Side-chain edits to a minibinder against a Pedobacter 2'-5' RNA ligase family protein

Target sequence: MDDSLILTLKMDKKSQSFFDAKRNAFFPAERNFLEAHLMVFHHLPPTVDTVYFLQQLSFPKFTAEVKGLMKLGRGVAYRIESAELMQLHKVLSKHFFSVLKSQDRQGYRPHVTVQNKVTLKEAELLFGKLTEDFIGFTVGIEGIQVWTYLGGPWRREFEVDFN

Starting binder sequence: NRKAFFRQMRRDAKAGGFTPDEIEALATAIGRSAAINYRHRHGLPSSSSDDDENSADAREQTRRRLQLSLKYPAAFQKIVKAFIALQ

The two are predicted to dock like this:
Amino acid sequence: MDDSLILTLKMDKKSQSFFDAKRNAFFPAERNFLEAHLMVFHHLPPTVDTVYFLQQLSFPKFTAEVKGLMKLGRGVAYRIESAELMQLHKVLSKHFFSVLKSQDRQGYRPHVTVQNKVTLKEAELLFGKLTEDFIGFTVGIEGIQVWTYLGGPWRREFEVDFN
Amino acid sequence: NRKAFFRQMRRDAKAGGFTPDEIEALATAIGRSAAINYRHRHGLPSSSSDDDENSADAREQTRRRLQLSLKYPAAFQKIVKAFIALQ
């Protein structure tokens, strides 16, 4: 397997703790290797120029809105909406255009997964339960996080704070 | 030219405080980065993609390049900026 870098957004501590608690409650424990995360790219080349570009990234802090739940087939996520996030993704996609794999060239639908790898029925039940009680809220976006894949868990390599 | 870049890279890394072993690790990381970028520009597949030992070695090389970027940020940035301009 080729090595690759994973790019996620750094959420504020309160939001991170909220989503981690949901993930711990609903993600099957024996398959849960990760904290909750807000994905940007699943696979970036592990090159010195990729590291350089990400380390030089400058972007203002912003907030995102949690607008509801979304179905993942065999899982559930919180749906994220933010004009700033869509703009950041566009800038990064333009820069990394020639190196993105097909998964990262799909339309970008930002979300935070709290359950996956369950039955369709279990996911439908959780989706309904969380949707029934849902009240929208905001998430502070404080930077980016860069990880390497270890065959299940991820290792965080560095962060870049936004301004 | 590629040879001139690596001569200057070694001088800049030494001036920036890299040890001889760290200079060679950086040179290796840049060479691998150039190969990866070449394959992407030309739509070529990864070499040796199915070998688990190659995957573990690739992760270690990624870690080394990340560690050098954090230990010597100014020299790393100068050198990699020159590498980007070469491409």

The target is a 2'-5' RNA ligase family protein from Pedobacter, possibly a single domain of it. Its site comprises a loop (P45 to T47), the following helix (V48, D49, V51, Y52, Q55, Q56), the N-terminus, S98 and V99, and a mostly strand region between T148 and F158. The 87-residue binder meets this surface with helices 2, 3 and 4.

All structures, and all gains, losses and neutral effects, are computed rather than measured. Each design is made from, and compared with, the best one so far, called the reference. Edits are always to the binder.

Design 1. What S47P and F76R produce together is far weaker predicted binding. Binder S47 lies in a loop with no steady target contact, whereas F76 in helix 4 rests against target V48, V51 and Y52. The edited binder cannot be placed reliably. A charge in this hydrophobic patch is the likelier cause, although the proline may contribute. Neither edit is kept.

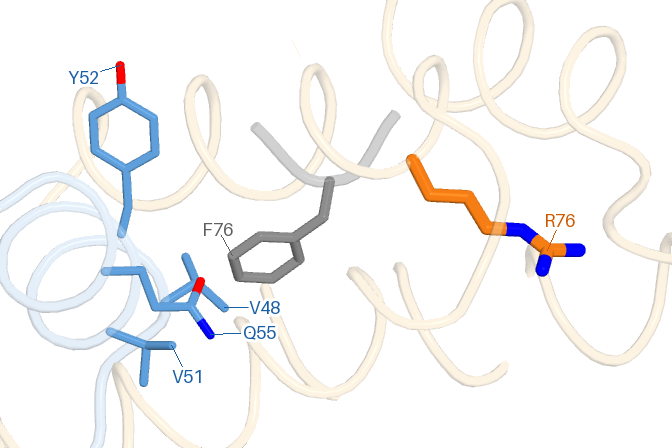
F76R overlaid on the reference pose, with the old side chain in gray, the new one in orange, and target V48, V51, Y52 and Q55 in blue. Throughout, dashed lines are the polar contacts of just the one model drawn; the text follows the consensus of the predictions, so the two can differ.

Design 2. When I30Q and T62R are modeled, the complex is strongly destabilized. In the reference, I30 in helix 2 touches target V48, and T62 in helix 3 hydrogen-bonds to target D3 while lying against P46. No dependable binding mode remains. Glutamine may spoil a nonpolar contact, or arginine may be too long for the space threonine fills. Both edits are dropped.

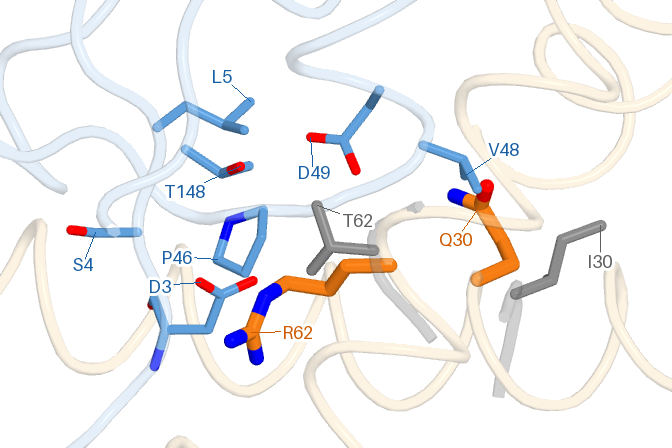
T62R and I30Q overlaid on the reference pose, near target D3, L5, P46 and V48.

Design 3. The I84N edit seems to hurt predicted binding badly. I84 in helix 4 lies against target D49 and Y52, and with asparagine there the binder has no well-defined position. A small polar amide probably cannot replace the hydrocarbon surface that isoleucine offers the tyrosine ring. The starting binder remains the reference.

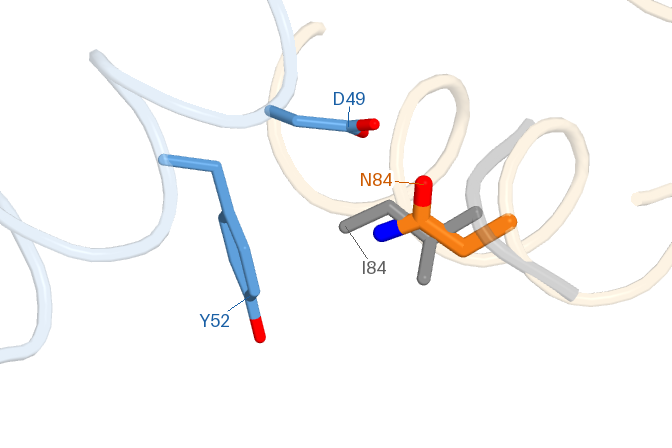
I84N beside target D49 and Y52.

Design 4. What I36Y and L66I produce is tighter predicted binding. In helix 2, the new tyrosine keeps the contact with target T47 and exchanges P46 for P45. In helix 3, I66 stays against target E157 and F158 but loses the contact leucine makes with V51. These shifts do not clearly explain the gain, and this design alone cannot assign it to either edit. Both are carried into the new reference.

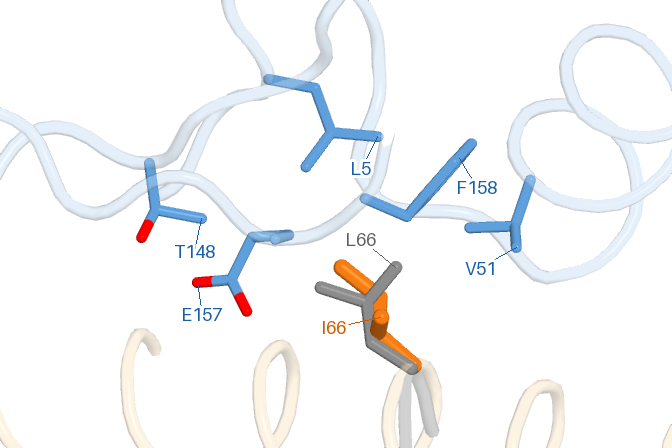
L66I among target L5, V51, T148, E157 and F158.

Design 5. When the reversion Y36I is modeled, the complex is essentially unaffected. Isoleucine holds target T47 but not P45, and binder K81 loses its contact with target Y52. Because this design differs from the start only by L66I, that edit probably accounts for most of the preceding gain. The reference retains Y36.

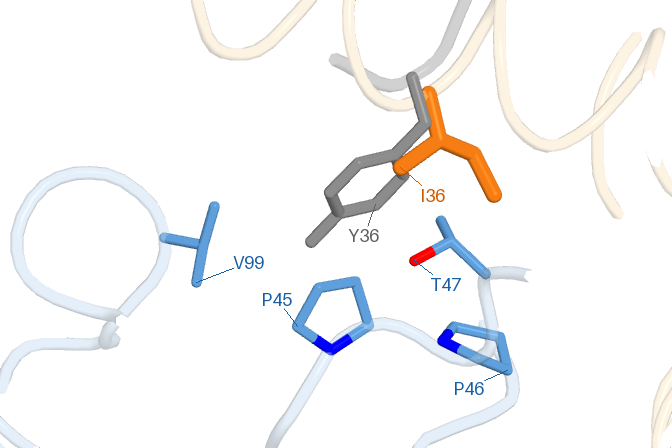
Y36I beside target P45, P46, T47 and V99.

Design 6. The S33P and Y36M pair seems to hurt the modeled complex severely. Binder S33 in helix 2 touches target T47 and hydrogen-bonds to the V48 backbone, while binder Y36 meets target P45 and T47. Neither replacement keeps a steady contact. The binder shifts, so that its N37 and F83 lose target D49 and its H40 loses target V99. Proline, which lacks the hydroxyl and tends to distort helices, is the stronger suspect, though it is not tested alone. Both edits are discarded.

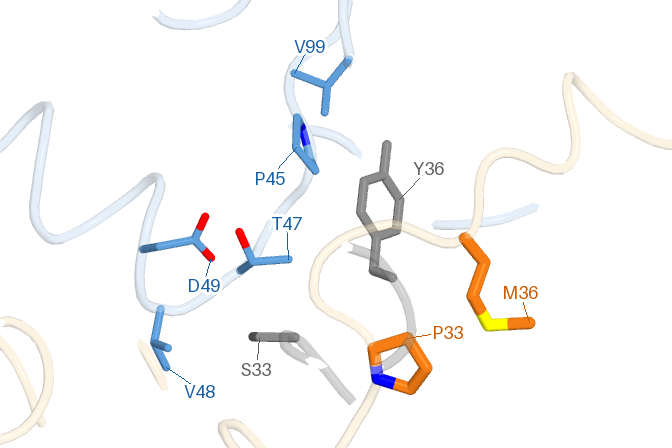
Y36M and S33P near target P45, T47, V48, D49 and V99.

Design 7. What A58K and I66K produce is much weaker computed binding. Both positions are in helix 3, where A58 only grazes target D3 and I66 sits against target E157 and F158. Although each lysine would have an acidic neighbor, the binder finds no convincing placement. Putting a charge against F158 may cost more than a salt bridge could return, but A58K cannot be cleared. The reference stands.

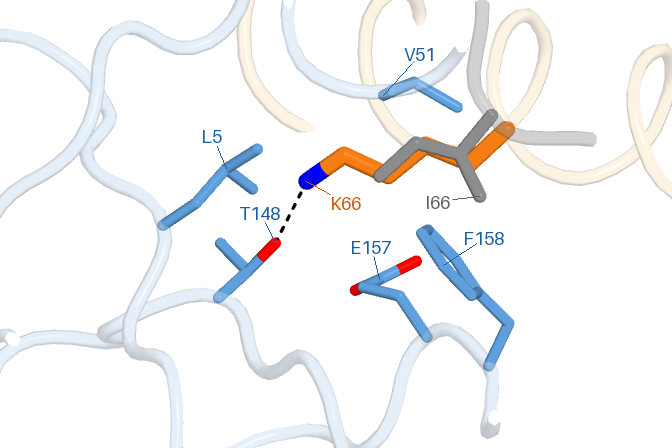
I66K among target L5, V51, T148, E157 and F158.

Design 8. When Q77R is modeled, the stability of the complex is about the same. Glutamine at this helix 4 position leans on target Y52, and arginine does so too while also reaching Q56. Both side chains have methylene groups that can lie along a ring, which may explain their equivalence. The edit is not adopted.

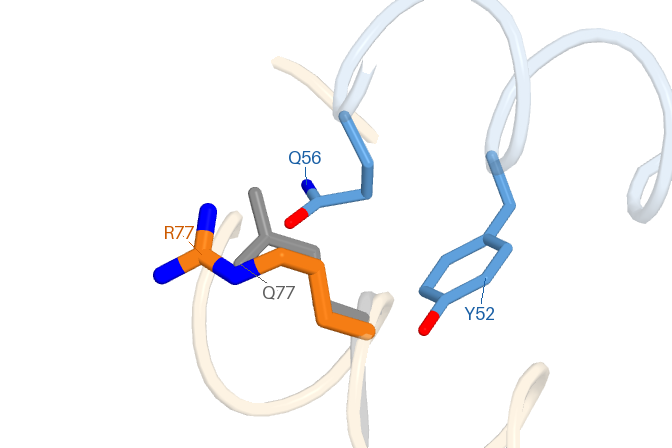
Q77R beside target Y52 and Q56.

Design 9. The S69K edit seems to do great harm to predicted binding. S69 in helix 3 hydrogen-bonds to target Q55, and with lysine the binding mode becomes uncertain. Lysine can also donate hydrogen bonds, so its length or charge is the more plausible problem. Serine stays.

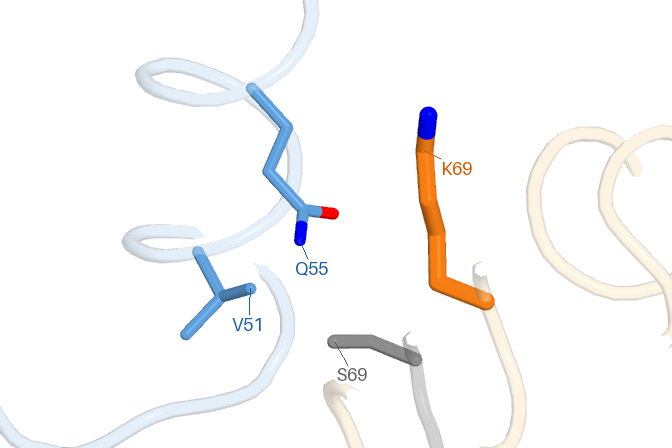
S69K beside target V51 and Q55.

Design 10. What R65Q produces is tighter predicted binding. R65 in helix 3 hydrogen-bonds to the backbone of target P46. Glutamine keeps that bond, adds one to the V48 backbone and nestles against V48. Elsewhere, binder I66 gains target V51, and binder F83 loses target D49. An amide both donates and accepts hydrogen bonds, which probably suits this stretch of backbone better than the donor-only side chain of arginine. R65Q joins the reference.

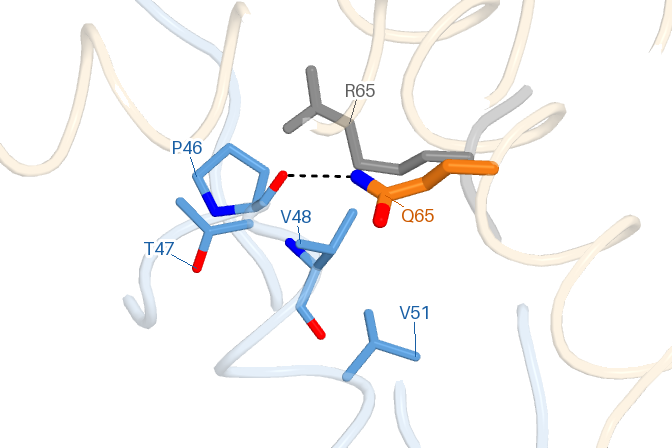
R65Q beside target P46, T47, V48 and V51.

Design 11. When Q77R is modeled on this new reference, the complex is largely unaffected. Here binder Q77 touches target Y52 and hydrogen-bonds to Q56, whereas arginine keeps only the Y52 contact. The bond to Q56 therefore appears to contribute little. Q77 is retained.

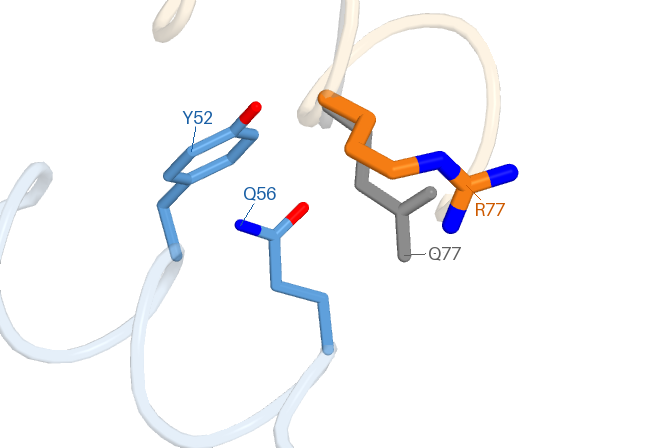
Q77R with target Y52 and Q56.

Design 12. The R59K edit seems to do little to predicted binding. Like arginine, lysine at this helix 3 position contacts target D3 and L150, and it also meets T148. The hydrogen bond to target R155 persists, as expected for one made by the binder's backbone. Either long, basic side chain appears to serve, and R59 stays.

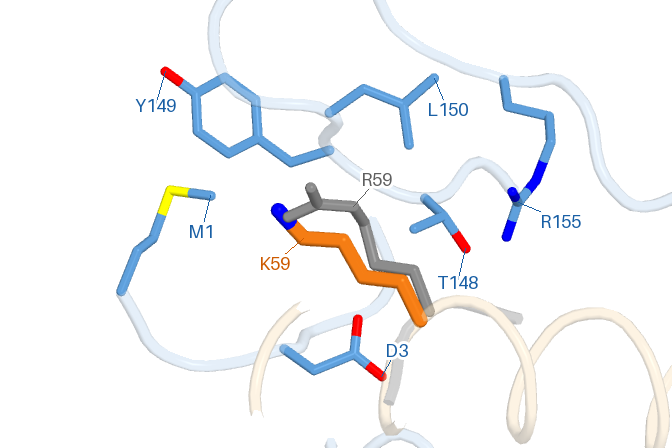
R59K near target D3, T148, L150 and R155.

Design 13. What G16A and F83W produce is essentially unaltered predicted binding. Position 16 in helix 1 has no steady target contact before or after. In helix 4, F83 rests on target V48, which tryptophan merely brushes. Close packing here may be dispensable, unless the alanine offsets a loss. Neither edit is carried forward.

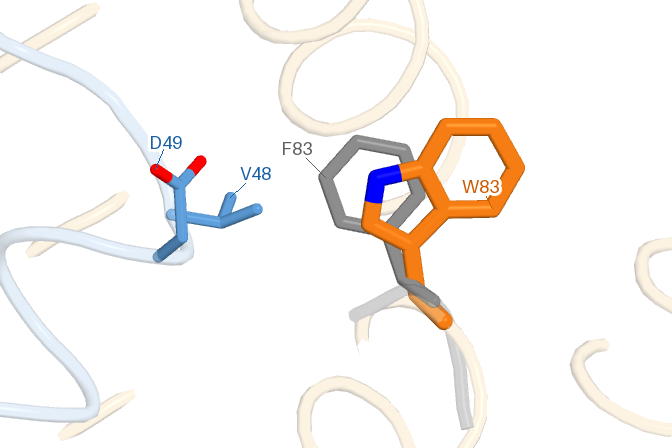
F83W beside target V48 and D49.

Design 14. When G31D and Q77R are modeled, the complex is about as stable as before. Position 31 in helix 2 makes no lasting target contact as either residue. R77 stays on target Y52 and touches Q56 without the hydrogen bond that glutamine makes. Since Q77R alone is neutral, G31D appears neutral too. The reference is unchanged.

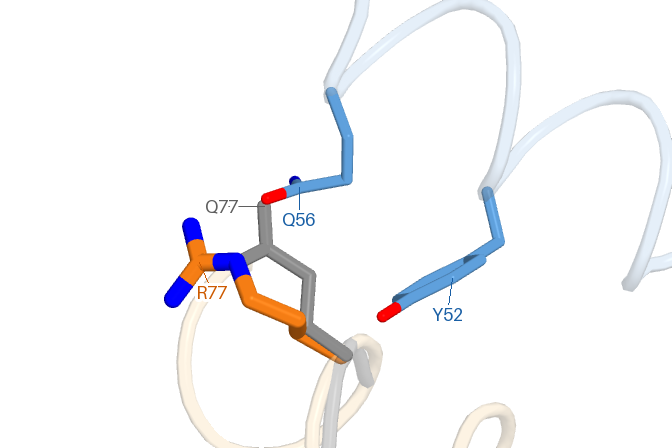
Q77R next to target Y52 and Q56.

Design 15. The S69F edit seems to hurt predicted binding. Phenylalanine gives up the hydrogen bond to target Q55 and instead presses against V51, Q55 and F158. Binder Q77 picks up a bond to target Q55, but binder R59, I66 and L70 lose target R155, V51 and F158, respectively. The ring apparently makes its contacts at its neighbors' expense, which, together with S69K, suggests limited room here. The edit is rejected.

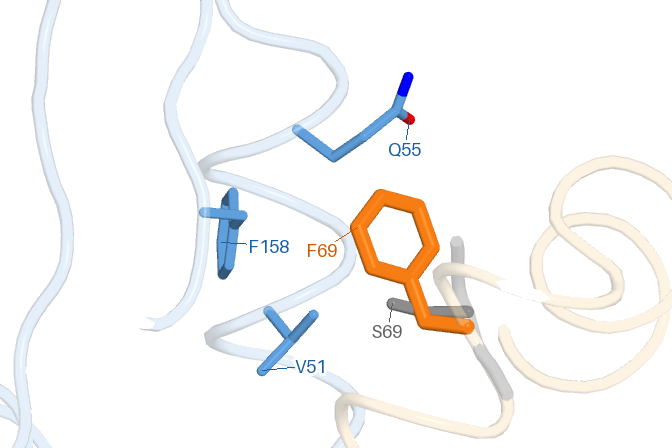
S69F among target V51, Q55 and F158.

The best overall is design 10, which carries I36Y, L66I and R65Q. It is predicted to bind far better than the start, and its interface is modeled with confidence.

Final binder sequence: NRKAFFRQMRRDAKAGGFTPDEIEALATAIGRSAAYNYRHRHGLPSSSSDDDENSADAREQTRRQIQLSLKYPAAFQKIVKAFIALQ

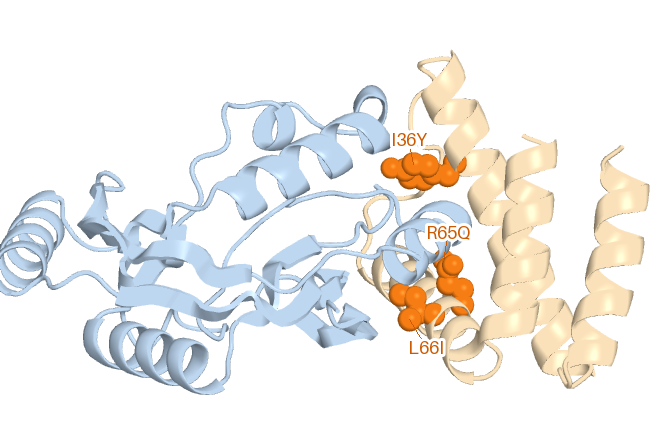
The whole final complex, with the target in pale blue, the binder in pale orange and the side chains that differ from the start as orange spheres.

The predictions favor a binder that covers target V48, V51 and Y52 with nonpolar side chains, supplied here mainly by I30, F76, V80 and I84. Binder I66 and L70 extend this surface to target F158, with isoleucine apparently preferred to leucine at 66. Around it, the favored polar groups are neutral and compact or medium-sized: Q65 for the backbone of target P46 and V48, and S69 for target Q55. Binder S33 and T62 make similar bonds to target V48 and D3, although they are edited only in pairs.

Binder positions 36, 59, 77 and 83 are more permissive, accepting tyrosine or isoleucine, arginine or lysine, glutamine or arginine, and phenylalanine or tryptophan, respectively. The clearest things to avoid are a small polar residue such as asparagine at 84 and a long or bulky one at 69. On the less certain evidence of paired edits, the predictions also disfavor positive charge at 62, 66 or 76, a polar residue at 30, and proline at 33.